Engineer: The target is an HTH lacI-type domain-containing protein from Alphaproteobacteria, with this sequence: MSDHDPAGSPGRPDAPARPTLKTIAEMTGLGVTTVSRALKDAHDISAKTKLRVRKVADAIGYHPDRAGVRLRTGKTNVISLILDQTDKVPEFARRLIVGISDVIRGTPYHLVVTPQSRSDDPMDPVRYILNTRAADGVIITHIRPDDERVHALQKSGLPFVAHGRCLSAPDHAYHDFDNRAFCEMAAKRLIARGRKRLALLSPPSEFSYYQETLAGLAAAAQEAGIPFEVLRGIDLDSSSEVLRQAGMALRHQDYVPDGVICGSELCAMALIDGMIQSGLDVGRDIDVIAKETSDLLNFTRPRIDSLREDLIVAGQQLATHLLDVIKGHDHATLQSLSDPIPVWRNEI

The starting design is a 94-residue minibinder: GRDEAIEELMEEVRELIAEVREVIAALKADPGDNSTMIASSWEMIRDLEGYLNDLNFYLQLGYDRGLEPLMKEVREVMAEFKRTLARYREKLAQ

This is the structural model for those sequences.
Amino acid sequence: MSDHDPAGSPGRPDAPARPTLKTIAEMTGLGVTTVSRALKDAHDISAKTKLRVRKVADAIGYHPDRAGVRLRTGKTNVISLILDQTDKVPEFARRLIVGISDVIRGTPYHLVVTPQSRSDDPMDPVRYILNTRAADGVIITHIRPDDERVHALQKSGLPFVAHGRCLSAPDHAYHDFDNRAFCEMAAKRLIARGRKRLALLSPPSEFSYYQETLAGLAAAAQEAGIPFEVLRGIDLDSSSEVLRQAGMALRHQDYVPDGVICGSELCAMALIDGMIQSGLDVGRDIDVIAKETSDLLNFTRPRIDSLREDLIVAGQQLATHLLDVIKGHDHATLQSLSDPIPVWRNEI
Amino acid sequence: GRDEAIEELMEEVRELIAEVREVIAALKADPGDNSTMIASSWEMIRDLEGYLNDLNFYLQLGYDRGLEPLMKEVREVMAEFKRTLARYREKLAQ
């Protein structure tokens, strides 16, 4: 049977999607072993032949360090962090990467960061990794209650860990922050300071941790018998100018809160700027409590209470769990939850 | 108060479902190159996911104002939207 390819571009050899030693061998007319030895600078290969092989390898984009390792071992030595580039939590990416790097230092693994936009299909980077075997392990963040990425990674058997919890697949490996405890503790702190009308500047509502923050607020407010609302039309991804405008508008609403919980210190600062511009005395007329992920609130006025999430520890836990998944440990035993750390700057 | 917030939420959800159905019909009828429509569509899907979470929250608190049928409609329209977008992207890749 003839395997003759249809004529299309005379003289141009057929190239696979990724170039190989075999591609170079076909283009040079040399044996695959000769090409391999030429690329390794072997003594028994002429300088003329080495130059010809190198020119062809360069022309087709052959990179032996990457392609050859994957073909021989079936491993990439890559951990891929799929990172939401629209997230506005201060220091999230940097501190997470530091924590992951602390754990994988001294292992053969290299961290690759793959940014993801919320304007794109969230499955795109996962599909790419699965189709091309581009990583040995994956770290995903910003988990939804029914997250297609978690389901696809579970079905594939590719090692992964999540920062966040997928409610429809409760047995995956994760490290998460106790956002329920955060918002419950924040609400109780506001109540202890005498606040009677609570509000939440929430995370984007599609994420699992939105449900956790809302549940924590609801529990504390219901126990105390006071009203609460989620601030409408804005969230932690709103621009600083939108949030400043919202802060200016608070005193003119039908529901005027006297205690606001905010999941980000940058968002809190924008809200506070608007509150002050509208004539509210923050700390007296209204309190704000923020989730803290950086040291920014140590240097701002007015002083506000916060609860801290240690994102370096989060990165360390994610990487530790992922390495254990790669070693074959049971995913369901690799689940951890960090507690909020109160930072009280005001008296009761 | 809370009842008014739930009714407003349900009306917002119905409006988005209607808009999504219009975009689905447009993508099926004339699938020309429109990367802006694709990006817009994924933002609408995220809005549907957020609304589904809000509806579920109120359902768990014991409100029974037709939330379950509306949530089912959201899931159905979102599944159809995702299928339509997948087919559209396959055509653009050709």

How does it sit on the target?

Analyst: All structures and outcomes here are computed, and would need experiments to confirm them. The binder docks mainly through helix 2. Its Trp42, Glu43 and Arg46 meet the target loop from Arg118 to Pro122, and its Glu49 pairs with target Arg144. Further along, binder Asn53 hydrogen-bonds to the target backbone at Ser205 and Glu206, while Asp54 and Phe57 rest against target Tyr210 and Leu214. Helix 3 adds salt bridges through Lys82 and Arg89. This design is the reference until a variant outranks it.

Engineer: What does alanine in place of Ser40, in helix 2, do?

Analyst: Predicted binding is sharply reduced. Ser40 has no lasting contact with the target, yet the variant cannot be placed reliably. The contacts don't explain this loss.

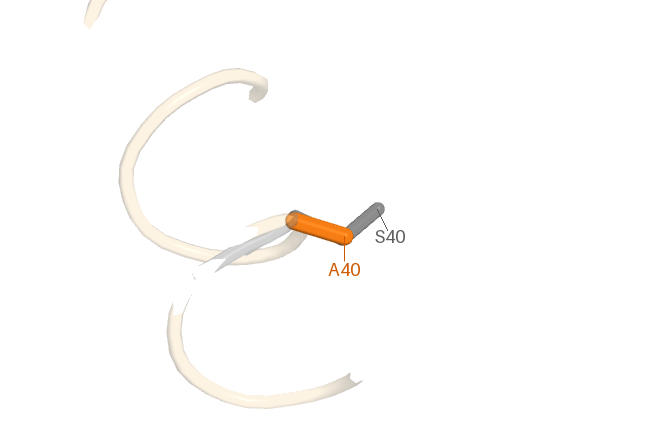
Alanine in place of Ser40, overlaid on the reference pose, with the old side chain gray and the new one orange; target residues, otherwise blue, are too distant to be drawn. Throughout, dashed lines are the polar contacts of just the one model drawn; the text counts only contacts that most of the models share.

Engineer: And alanine in place of Leu61, later in that helix?

Analyst: It ranks far worse. Leu61 only grazes target Gln222, but the alanine variant has no dependable pose. The larger side chain may support the binder's own fold.

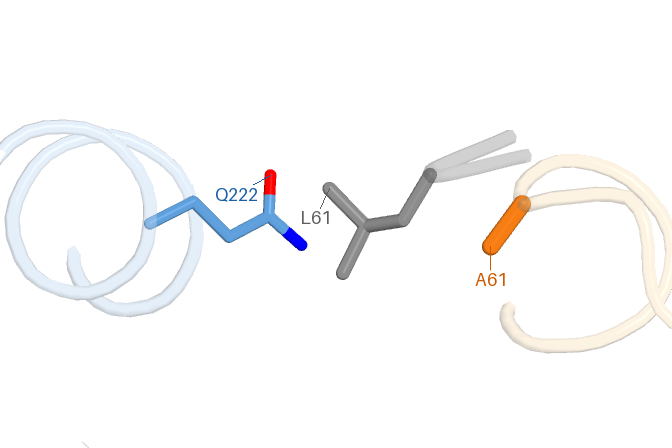
Alanine in place of Leu61, beside target Gln222.

Engineer: What about glutamate in place of Arg46?

Analyst: That is expected to reduce affinity greatly. Arg46 hydrogen-bonds to the backbone of target Arg118 and Asp120 and lies against Pro122. With glutamate, the docking becomes uncertain. A carboxylate cannot donate those bonds, and the loop's aspartates probably repel it.

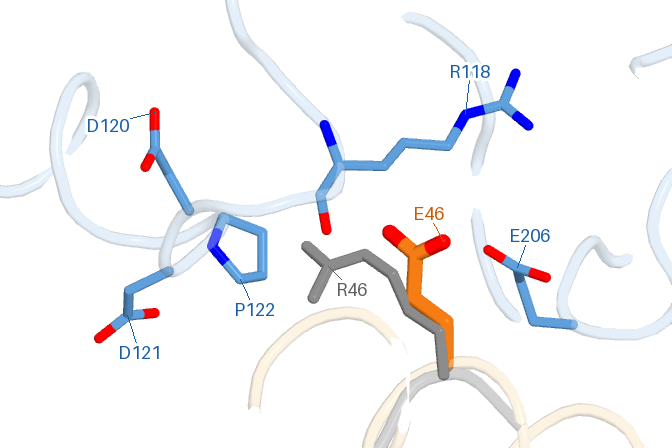
Glutamate in place of Arg46, overlaid on the reference pose near target Arg118, Asp120, Asp121, Pro122 and Glu206.

Engineer: And valine in place of Arg46?

Analyst: It also ranks far worse, with no trustworthy placement. Valine is neutral, so repulsion cannot be the whole explanation. Arginine's reach and polar tip seem to matter themselves.

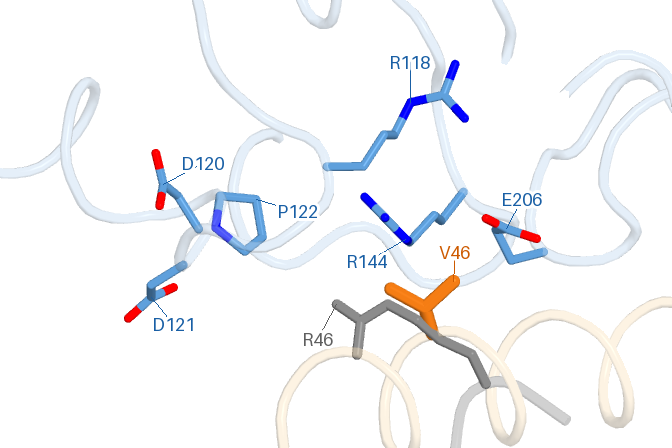
Valine in place of Arg46, with target Arg118, Asp120, Pro122 and Arg144 among its neighbors.

Engineer: How about lysine in place of Trp42 with tryptophan in place of Tyr58, both in helix 2?

Analyst: Predicted binding is essentially unchanged, so neither edit is kept. Trp42 lies along target Ser119 to Pro122, whereas lysine forms a salt bridge with Asp121. Tyr58 has no steady partner, but tryptophan there reaches target Leu214 and Phe228. The binder shifts, gaining a salt bridge from Asp54 to target Arg232 while losing Glu49's bridge and Arg46's packing against the loop. Gains and losses appear to cancel.

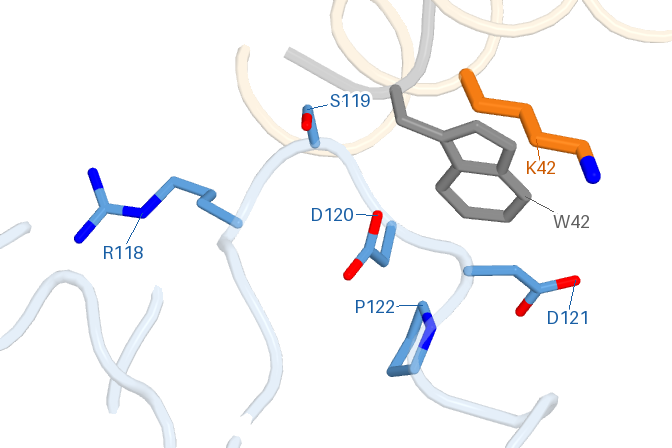
Lysine in place of Trp42 in the paired variant, beside target Arg118 to Pro122.

Engineer: And lysine in place of Trp42 alone?

Analyst: This is predicted to diminish binding severely, and no clear pose emerges. The comparison suggests that Trp58 compensates in the pair, plausibly by covering hydrophobic surface. Whether it would help alongside Trp42 is untested.

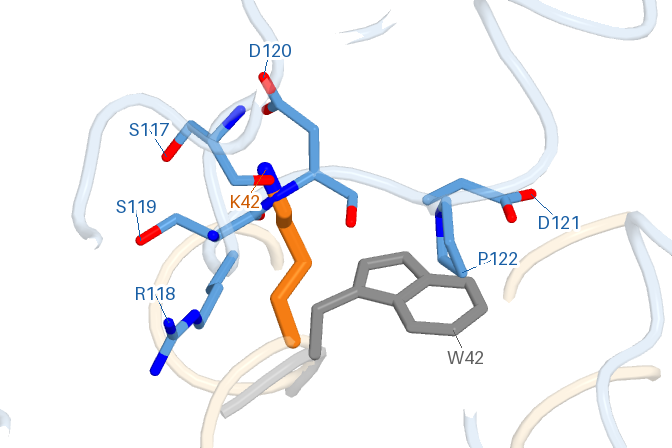
Lysine in place of Trp42, overlaid on the reference pose beside target Ser117 to Pro122.

Engineer: What about aspartate in place of Trp42 with tyrosine in place of Asp54?

Analyst: The variant ranks far worse, and where it sits is uncertain. It gives up both the indole against the loop and the aspartate that hydrogen-bonds to target Tyr210. This pair cannot tell us what each edit costs.

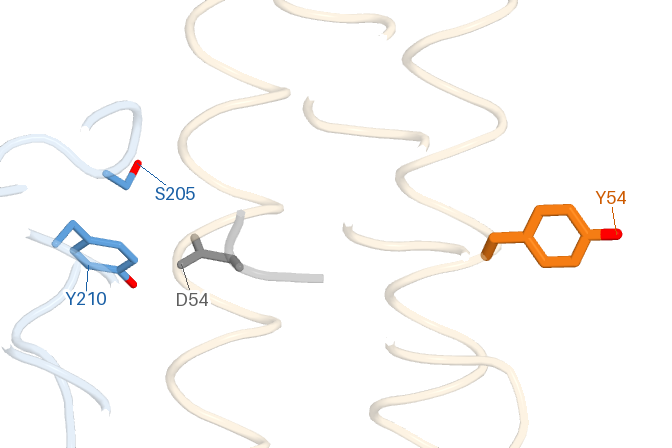
Tyrosine in place of Asp54, overlaid on the reference pose near target Ser205 and Tyr210.

Engineer: What happens with histidine in place of Arg2, in helix 1, and aspartate in place of Glu43?

Analyst: Predicted binding is greatly improved, and both edits enter the reference. Arg2 only brushes target Phe228, and histidine has no persistent contact. Asp43 keeps the hydrogen bond to target Ser119 and also nestles against it. Elsewhere, binder Arg21 and Lys28 gain salt bridges to target Glu148 and Asp121, and the Gly50 backbone bonds to target Ser205, while binder Arg89 loses its bridges. The benefit may come from this wider rearrangement, and neither edit can be credited alone.

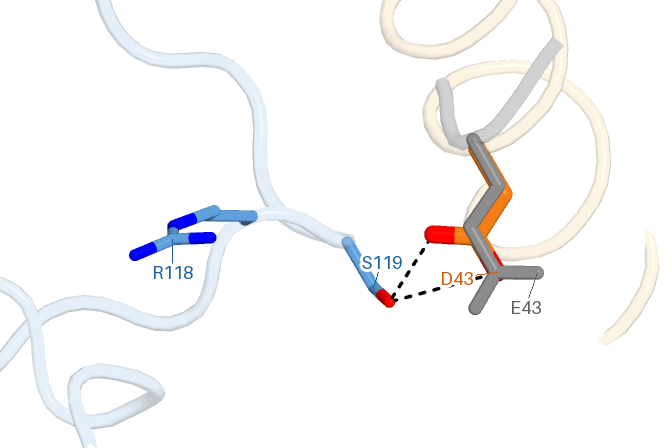
Aspartate in place of Glu43, beside target Arg118 and Ser119.

Engineer: And glutamate in place of Asp54?

Analyst: It is expected to enhance affinity, so this variant becomes the reference. In the previous reference, Asp54 hydrogen-bonds to target Tyr210 and pairs with Arg232. Glutamate retains that salt bridge and still rests on Tyr210, but now touches and hydrogen-bonds to target Ser205. Its extra methylene probably supplies the reach.

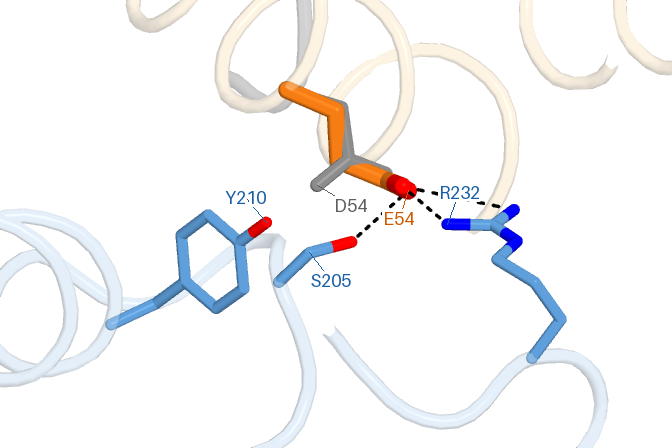
Glutamate in place of Asp54, among target Ser205, Tyr210 and Arg232.

Engineer: What if glutamate returns in place of Asp43?

Analyst: It ranks about the same, so Asp43 stays. Aspartate has a salt bridge to target Arg118 and a hydrogen bond to Ser119, while glutamate simply leans on both. The Arg21 and Lys28 bridges disappear, but binder Arg89 regains target Asp121 and His2 meets target Phe228. Either acid seems acceptable in this background, which cautions against attributing the earlier gain to Asp43 alone.

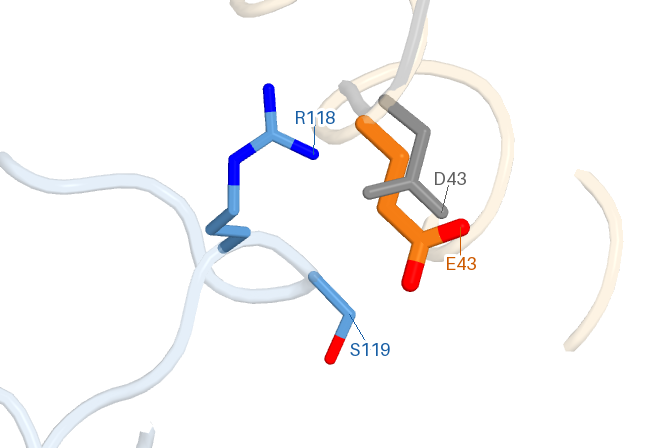
Glutamate in place of Asp43, beside target Arg118 and Ser119.

Engineer: How does aspartate in place of Lys28, in helix 1, fare?

Analyst: Predicted binding is roughly unchanged, and Lys28 stays. The salt bridge to target Asp121 is lost, and aspartate finds no regular partner. That bridge apparently adds little, as is common when water competes for charged groups.

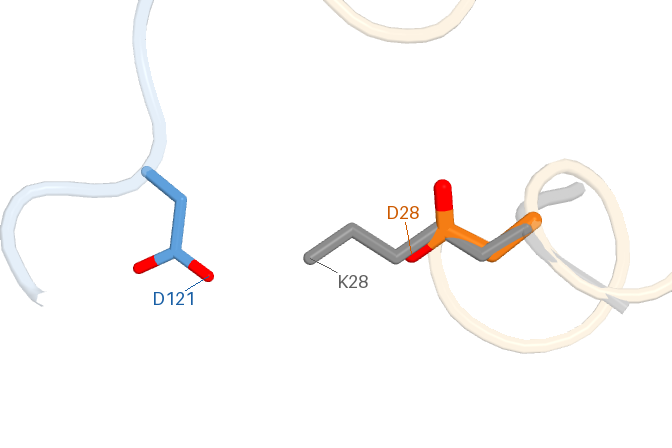
Aspartate in place of Lys28, near target Asp121.

Engineer: And aspartate in place of Arg46?

Analyst: It ranks far worse. In the reference, Arg46 fits against target Arg118, Pro122, Glu206 and Arg144, despite sharing Arg144's charge. Aspartate pairs with Arg144 but sits near acidic Glu206. The pose shifts, and the Arg21 and Lys28 bridges and Asp43's hydrogen bond are lost. As with glutamate and valine, losing the long cationic side chain seems costly, even with a new salt bridge.

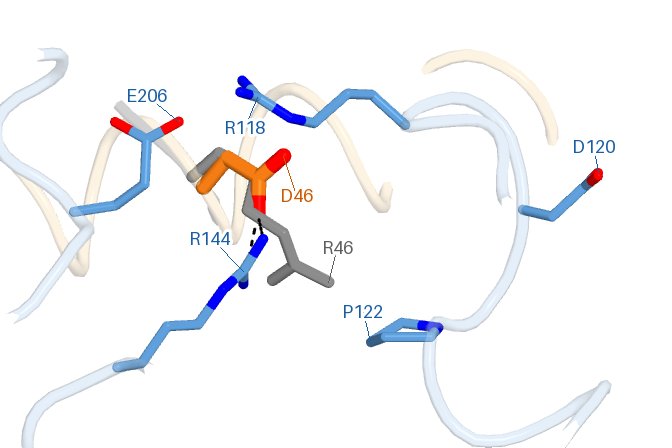
Aspartate in place of Arg46, among target Arg118, Asp120, Pro122, Arg144 and Glu206.

Engineer: What about aspartate in place of Trp42 by itself?

Analyst: Predicted binding is strongly reduced. Aspartate only skims target Ser119, Asp120 and Asp121, where tryptophan makes broad contact. The same two bridges and hydrogen bond vanish, and a new bridge from binder Glu8 to target Arg232 does not compensate. A small acid probably suits this acidic loop poorly.

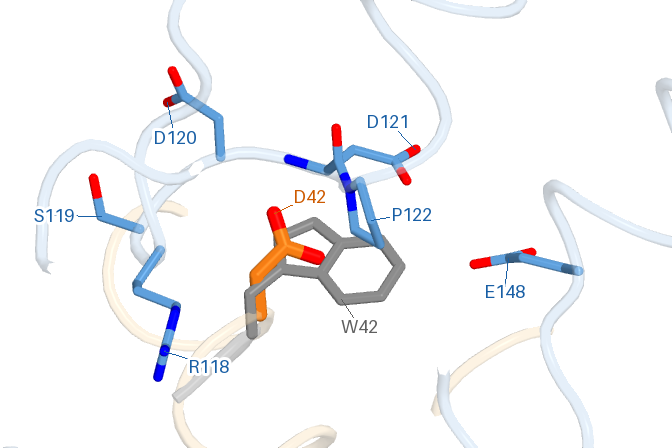
Aspartate in place of Trp42, with target Arg118 to Pro122 and Glu148.

Engineer: Which design comes out best overall?

Analyst: The one carrying His2, Asp43 and Glu54, which ranks far better than the start and has a confidently predicted interface: GHDEAIEELMEEVRELIAEVREVIAALKADPGDNSTMIASSWDMIRDLEGYLNELNFYLQLGYDRGLEPLMKEVREVMAEFKRTLARYREKLAQ

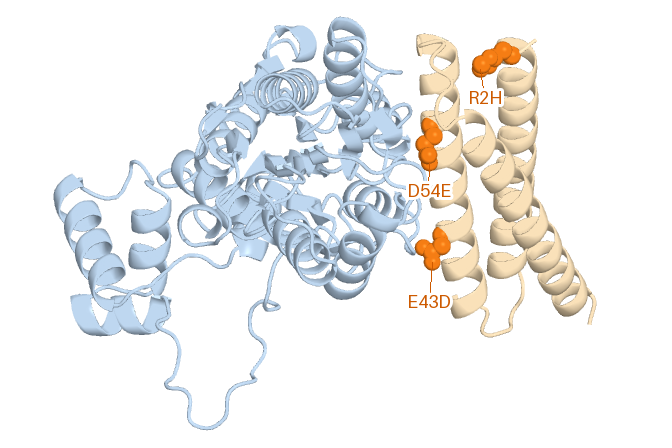
The final complex, with the target pale blue, the binder pale orange and the side chains that differ from the start as orange spheres.

Engineer: So what does this target want from a binder?

Analyst: The predictions favor an interface carried by helix 2, with a broad aromatic at 42 and arginine at 46 against the target's Arg118 to Pro122 loop. They accept either acid at 43 and prefer glutamate to aspartate at 54, among target Ser205, Tyr210 and Arg232. Binder Glu49, Asn53 and Phe57 supply a salt bridge, hydrogen bonds and hydrophobic contact, though no variant tests them.

They also favor keeping Ser40 and Leu61 over alanine, however little those residues touch at the start, whereas Lys28's salt bridge looks dispensable. They argue against trading Trp42 for a charged residue, or Arg46 for a shorter or acidic one.